How does a small helical protein hold on to a surface where oily leucines and isoleucines lie among charged arginines? Nonpolar groups favor burial, while charges need water or a partner. That is the chemical problem posed by this site on a transposase DDE domain-containing protein from Desulfarculaceae.

Target: MSNLQRMGGKSCTYYVRKRCTRTTSPEDSEAVRCTLLEARRQVGARTLDRLDRLKRLADPLDREVARRHVIQKNLDAITRLSCPRYVPQSGRGPLCVHQHLIYCLLLMPACSGRCDHFLLRREHRAAQGGVA

Starting minibinder, 78 residues: NRFIRRAKRKVRKLLERILKNVDDKEKGKIILKELNDLFYDVSEELKNAPMSKDEFHELEEVSFAISYLIEVVEALQQ

Modelled complex:
């Protein structure tokens, strides 16, 4: 029993890097989202949408001027974003090492071991691929 | 900070190359490789180098700029 309780956290399906990734409701899931990722994706989406619309400008000089404006304006917006806990991740992974899907692990509760919601992780599906 | 100044200069130069070569897929691939290499260097510096809180924020802005420019160049390649 005490060995299972001590090991229960790591063997739980919801355990990721000492945090519990189980969301309790849609309202609670918003509170644990990575706001940096949301803001960055909004700027990126706005940029790409505007660049796509600019393909319809017939005058190539007008198109070039507009593209420069769109890219520079949204670059300025991106550089104003901040997060006091941001730690970048090299390569093609998530934006921040604390990112899990759309969430921030630092905002998720710590796993204190076995709890009422414990769900044993499947042995043949180790956490690497199934816990993103 | 000497690293931060160099990184900012590289970002500025890469931005101008992006804007000059918007429709050139071959130059876009070269620019994209340079952006990814720079992103790796900046990310490693943010993780490993001792720096002040102000220096960290300044380099963090550079990291966000590079990541954004990577997305822009990838979109232009499609």
């Amino acid at each position: 029993m005490s060995n299972l309780q001590r090991m229960g956290g790591k063997s739980c399906t919801y355990y990721v890097r000492k945090r519990c990734t189980r969301t309790t409701s849609p309202e609670d899931s918003e509170a644990v989202r990575c706001t940096l990722l949301e803001a960055r994706r909004q700027v990126g989406a706005r940029t790409l949408d505007r660049l796509d619309r600019l393909k319809r400008l017939a005058d190539p000089l007008d198109r070039e001027v507009a593209r420069r404006h769109v890219i520079q304006k949204n670059l300025d917006a991106i550089t104003r974003l901040s997060c006091p806990r941001y730690v970048p991740q090299s390569g093609r992974g998530p934006l921040c090492v604390h990112q899990h899907l759309i969430y921030c692990l630092l905002l998720m509760p710590a796993c204190s071991g076995r709890c009422d919601h414990f769900l044993l992780r499947r042995e043949h599906r180790a956490a690497q691929g199934g816990v993103a | 900070n000497r690293f931060i100044r160099r990184a900012k200069r590289k970002v500025r130069k890469l931005l101008e190359r992006i804007l000059k070569n918007v429709d050139d897929k071959e130059k876009g691939k070269i620019i994209l490789k340079e952006l990814n290499d720079l992103f790796y260097d900046v990310s490693e510096e943010l993780k490993n180098a001792p720096m002040s809180k102000d220096e960290f924020h300044e380099l963090e802005e550079v990291s966000f700029a590079i990541s954004y420019l990577i997305e822009v160049v990838e979109a232009l390649q499609q």

All structures and binding effects here are computed, and only experiments could confirm them. Each step mutates the reference, the best binder so far, and is judged against it.

Problem: What does V22M do in the loop after the binder's first helix?

Solution: The variant is expected to be a stronger binder and becomes the reference. Valine rests against target Arg67; the longer methionine also reaches target Glu64, while binder Leu19 gains contact with target Gln72. Methionine probably suits the hydrocarbon stems of those charged side chains.

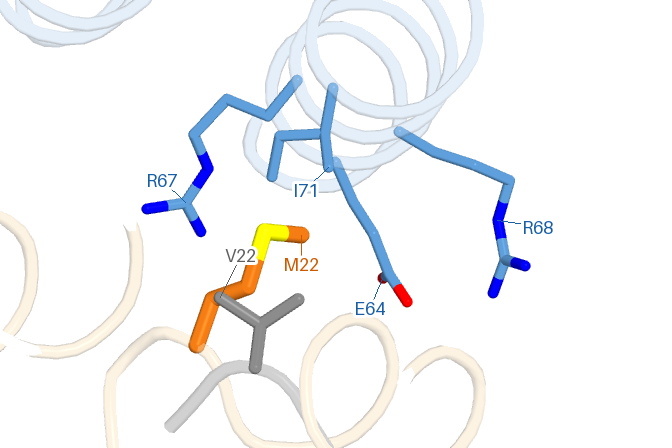
V22M, with the old side chain gray, the new orange, and target Glu64, Arg67, Arg68 and Ile71 blue. Here and below, any dashes link polar atoms that lie close in one sampled model; only those that persist from model to model count as bonds in the text.

Problem: How does S63M/Y68E fare in helix 3?

Solution: Expect a far weaker binder, with no reliable placement on the target. Binder Ser63 has no steady contact, but Tyr68 lies against target Thr47, Asn74, Leu75 and Ile78, hydrogen bonding to Thr47 and the Ile71 backbone. A charge in this largely nonpolar pocket is the likelier cause, though neither mutation is isolated.

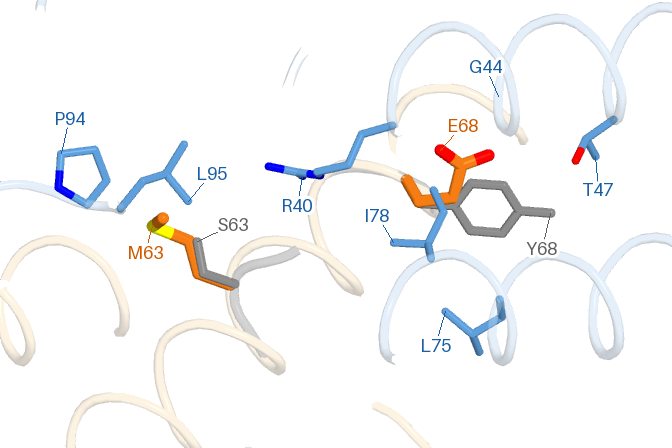
S63M/Y68E overlaid on the reference pose, near target Thr47, Leu75, Ile78 and Leu95.

Problem: What about L46E/H57L, in helices 2 and 3?

Solution: This is expected to be a weaker binder. Binder position 46 only grazes a target loop either way, and Leu57 sits more snugly against target Tyr86 than histidine does. These contacts do not explain the loss.

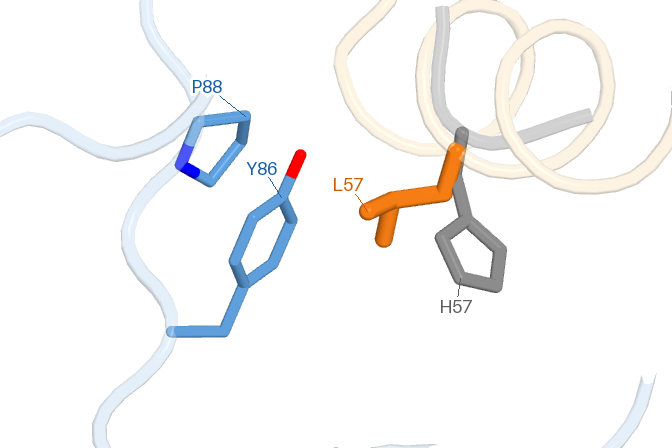
H57L beside target Tyr86 and Pro88.

Problem: And L46W/Y68T, in the same helices?

Solution: A far weaker binder is expected, without a dependable pose. Binder Leu46 merely brushes target Gly91 and Arg92, so suspicion falls on Thr68, too short to fill the tyrosine's pocket. The bulky tryptophan may contribute.

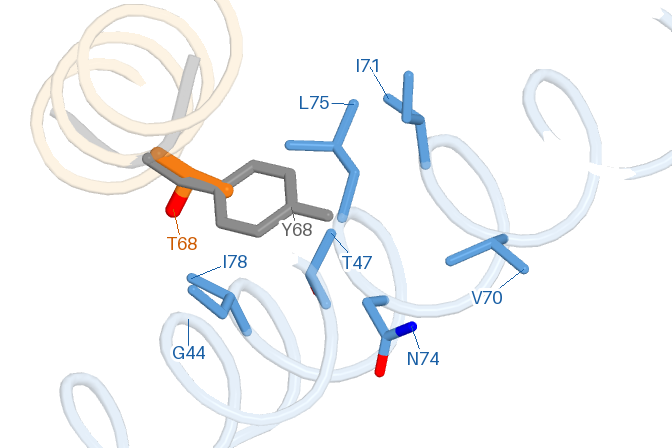
Y68T overlaid on the reference pose, among target Thr47, Ile71, Leu75 and Ile78.

Problem: What follows from A49G/Y68F, in a loop and helix 3?

Solution: The result is expected to be a comparable binder, and the reference stays. Binder position 49 has no steady contact either way. Phe68 loses both hydrogen bonds but keeps the packing against target Thr47, Asn74, Leu75 and Ile78, suggesting that the ring matters more than its hydroxyl.

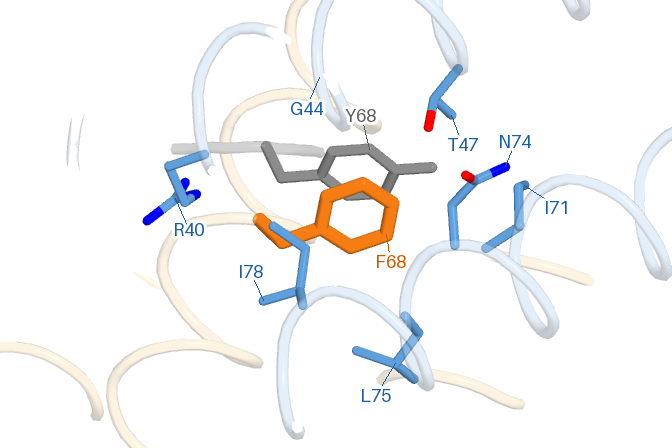
Y68F among target Thr47, Asn74, Leu75 and Ile78.

Problem: How does helix 3 respond to A65Y?

Solution: It yields what is expected to be a far weaker binder, with no trustworthy pose. The alanine lightly touches target Leu75 and Thr79, perhaps across a gap too narrow for a ring.

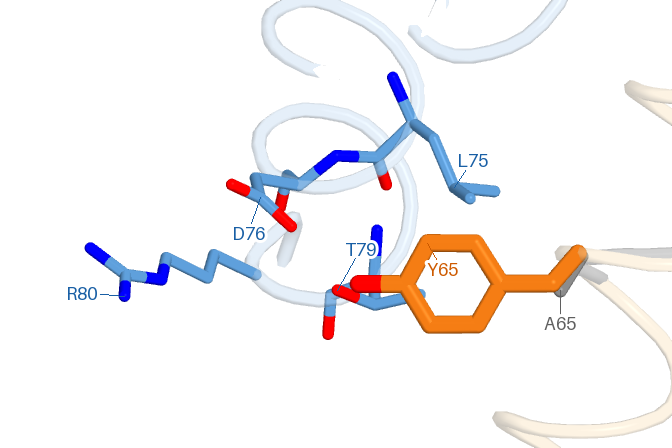
A65Y overlaid on the reference pose, near target Leu75 and Thr79.

Problem: Farther along that helix, what does E71S do?

Solution: Expect a weaker binder. Glutamate skims target Gly44 and Leu48, serine only Leu48. Binder Glu71 forms a salt bridge with target Arg40 in the starting model, so lost charge attraction is plausible, although the current reference does not show that bridge.

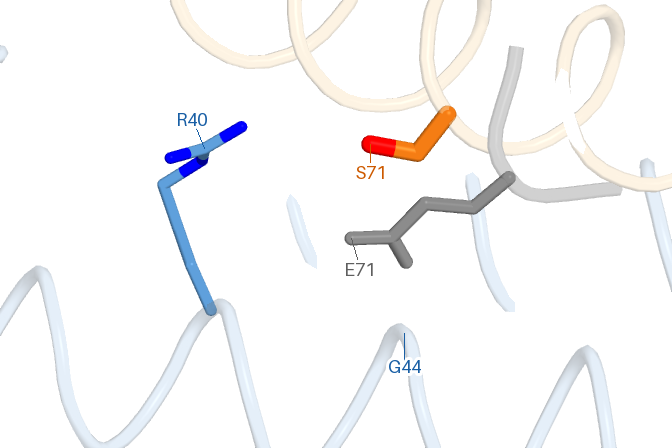
E71S near target Arg40 and Gly44.

Problem: What if two neighbors change together, as in Y68T/L69W?

Solution: The pair is expected to make a far weaker binder, whose placement is uncertain. The binder again loses its ring at 68, while Leu69, which just reaches target Ile71, becomes much bulkier. Either could be responsible.

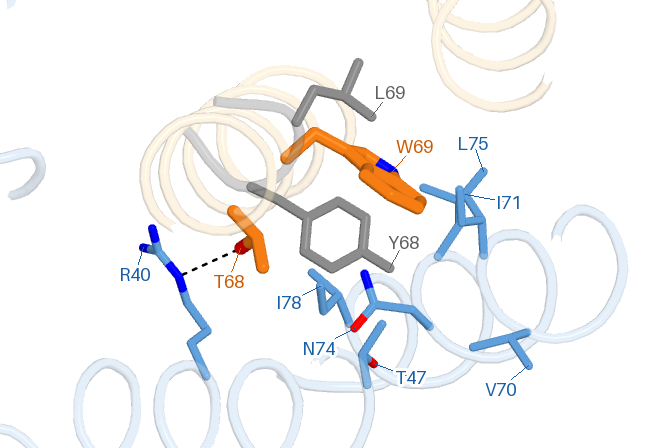
Y68T/L69W with target Thr47, Ile71, Asn74 and Leu75.

Problem: In helix 1 and the following loop, what comes of E16L/M22E?

Solution: A far weaker binder is expected, and no convincing complex emerges. Leucine cannot keep binder Glu16's salt bridge to target Arg68, and a charge replaces the methionine lying against target Glu64 and Arg67. This step cannot separate the two effects.

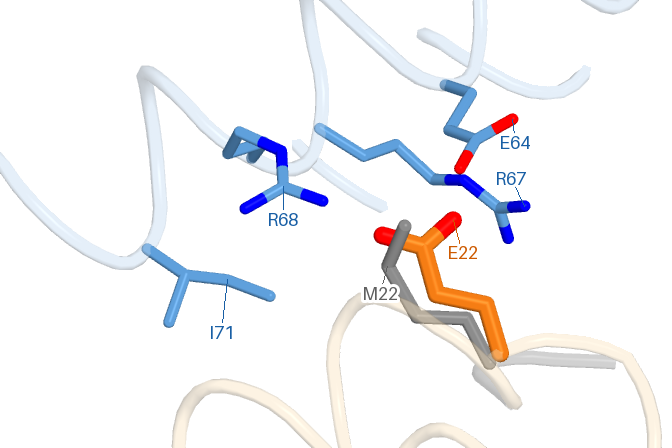
M22E overlaid on the reference pose, near target Glu64, Arg67 and Arg68.

Problem: What does M22E do alone?

Solution: It is expected to give a weaker binder. Binder Glu22 makes a salt bridge with target Arg67, but binder Asp23 loses its own, and binder Leu19 leaves target Ile71 and Gln72. The adjacent acids may compete for one arginine. The milder loss suggests that E16L adds harm in the previous step.

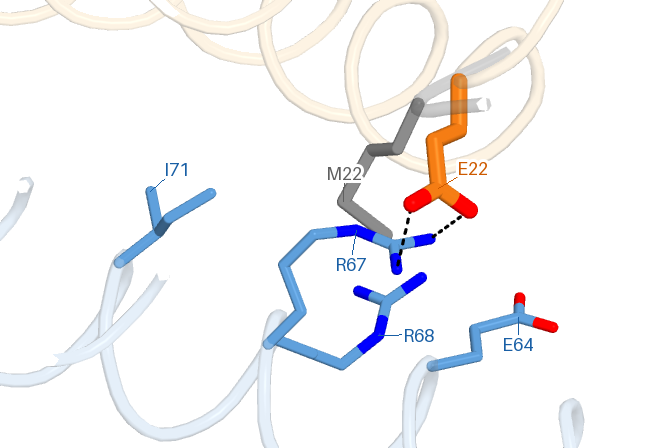
M22E with target Glu64, Arg67 and Ile71.

Problem: How do the loop mutations M22H/A49I compare?

Solution: Expect a binder of about equal strength, leaving the reference unchanged. Binder His22 hydrogen bonds to target Arg67, and binder Leu19 trades target Ile71 and Gln72 for Arg67. The binder's Asp23 salt bridge disappears, and position 49 still lacks steady contact. Gains and losses apparently balance.

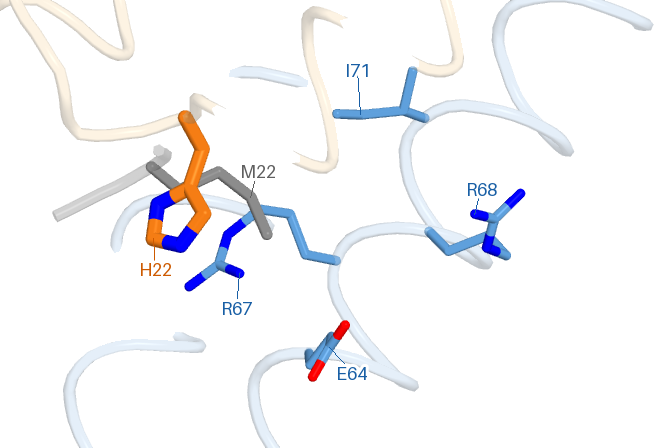
M22H with target Glu64, Arg67 and Ile71.

Problem: What happens with L19D/A75Y, in helices 1 and 3?

Solution: This is expected to be a far weaker binder, lacking a credible pose. Binder Leu19 nestles against target Arg68, Ile71 and Gln72, and binder Ala75 against target Leu48. A short, charged aspartate probably cannot replace leucine's packing, but the tyrosine's share is unresolved here.

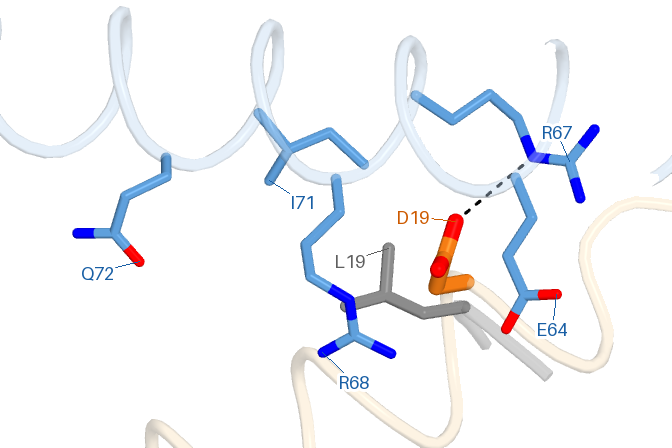
L19D facing target Arg68, Ile71 and Gln72.

Problem: What is the effect of S67V in helix 3?

Solution: A weaker binder is expected. Serine lightly touches target Arg40, whereas valine makes no lasting contact. The serine hydrogen bonds to that arginine in the starting model, so losing its hydroxyl may matter.

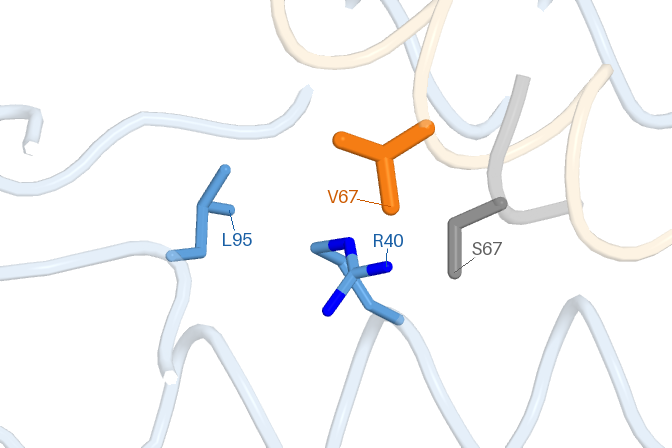
S67V near target Arg40 and Leu95.

Problem: One turn earlier, what about F64S?

Solution: Expect a far weaker binder, which cannot be placed with confidence. Phenylalanine presses against target Leu36, Arg40 and Leu95. Small, polar serine presumably leaves those leucines and the arginine's stem uncovered.

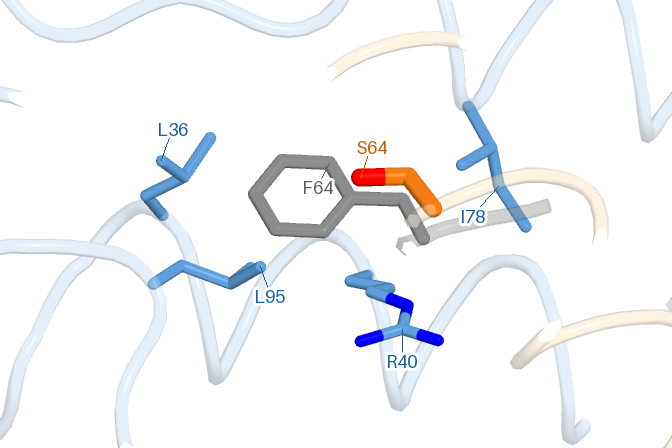
F64S among target Leu36, Arg40 and Leu95.

Problem: Back in the loop after helix 1, how does D23Y fare?

Solution: It is expected to be a far weaker binder, with no settled pose. Binder Asp23 forms a salt bridge with target Arg67, which neutral tyrosine cannot supply. The added bulk may also disturb the loop.

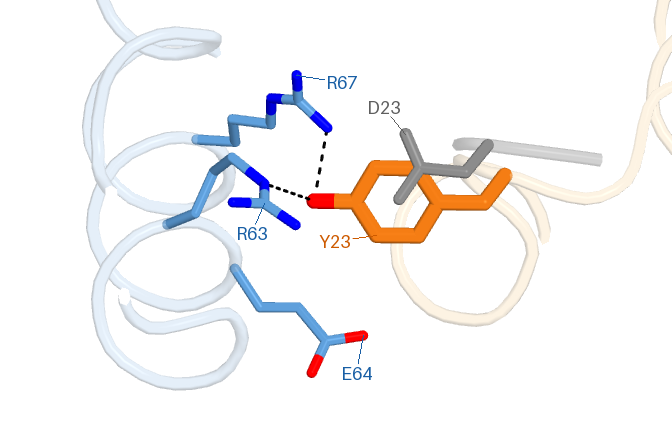
D23Y beside target Arg63, Glu64 and Arg67.

Problem: What does F56H/E60S do early in helix 3?

Solution: The variant is expected to be a far stronger binder and becomes the reference. Binder position 56 keeps target Gln89 and exchanges Ser90 for Leu95. Binder position 60 gives up its hydrogen bond and packing with target Tyr86, and now only brushes Leu95. Meanwhile, binder Phe64 gains target Leu37, and binder Ser67 gains a backbone hydrogen bond with target Arg40. Smaller side chains may let the helix seat better, though neither mutation can take sole credit.

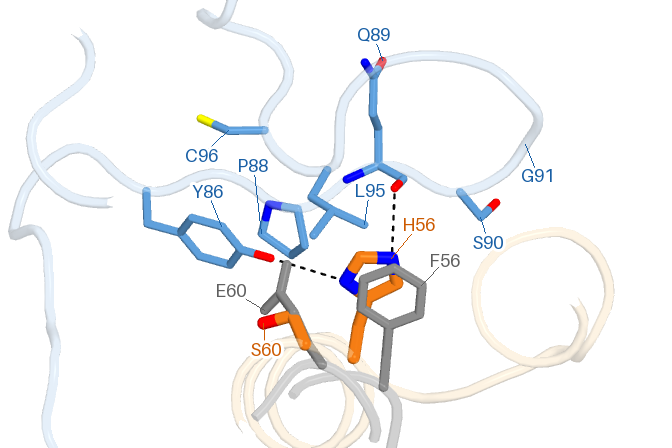
F56H/E60S with target Tyr86, Gln89, Ser90 and Leu95.

Problem: What does A75Y do alone, near the binder's C-terminus?

Solution: A similarly strong binder is expected, so the reference stays. Alanine grazes target Leu48; tyrosine lies against target Leu48, Leu51 and Asp52 and hydrogen bonds to Asp52. Binder Glu71 gains packing with target Gly44 and Leu48, while binder Met22 loses target Glu64. Extra contacts need not improve a prediction. This tolerance also points to L19D as the likelier cause of the L19D/A75Y loss, although the reference differs.

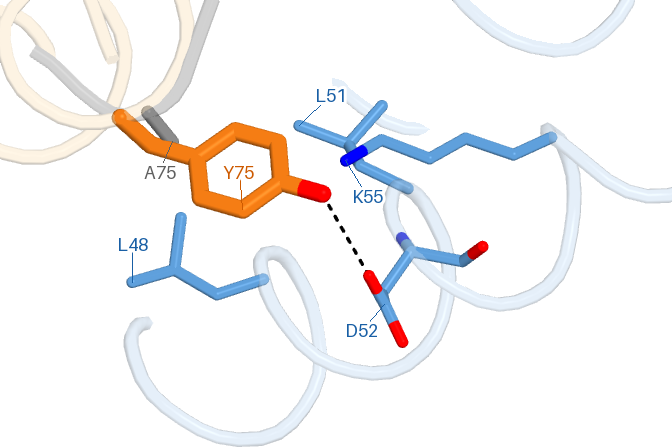
A75Y with target Leu48, Leu51, Asp52 and Lys55.

The best design carries V22M/F56H/E60S and is expected to be a far stronger binder than the start.

Final sequence: NRFIRRAKRKVRKLLERILKNMDDKEKGKIILKELNDLFYDVSEELKNAPMSKDEHHELSEVSFAISYLIEVVEALQQ

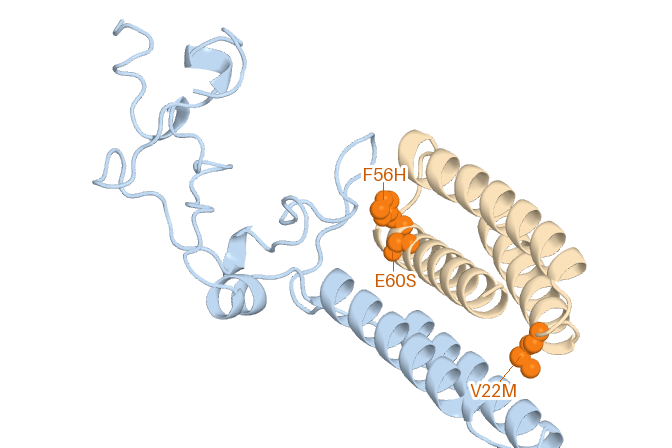
The final complex, target pale blue and binder pale orange, with the V22M/F56H/E60S side chains as orange spheres.

What, then, does this target want? The predictions favor two aromatic anchors on binder helix 3: Phe64 against target Leu36, Leu37 and Arg40, and tyrosine or phenylalanine at 68 between target Thr47, Leu75 and Ile78. Beside them, binder Ser67 and Glu71 give target Arg40 polar partners. At the other patch, they favor nonpolar packing from binder Leu19 and Met22, with binder Asp23 and probably Glu16 pairing with target Arg67 and Arg68, respectively. Binder His56 and Ser60 are favored together. They argue against small polar replacements for the anchors, a large ring at binder position 65 or 23, and an acid at 22 or, probably, 19.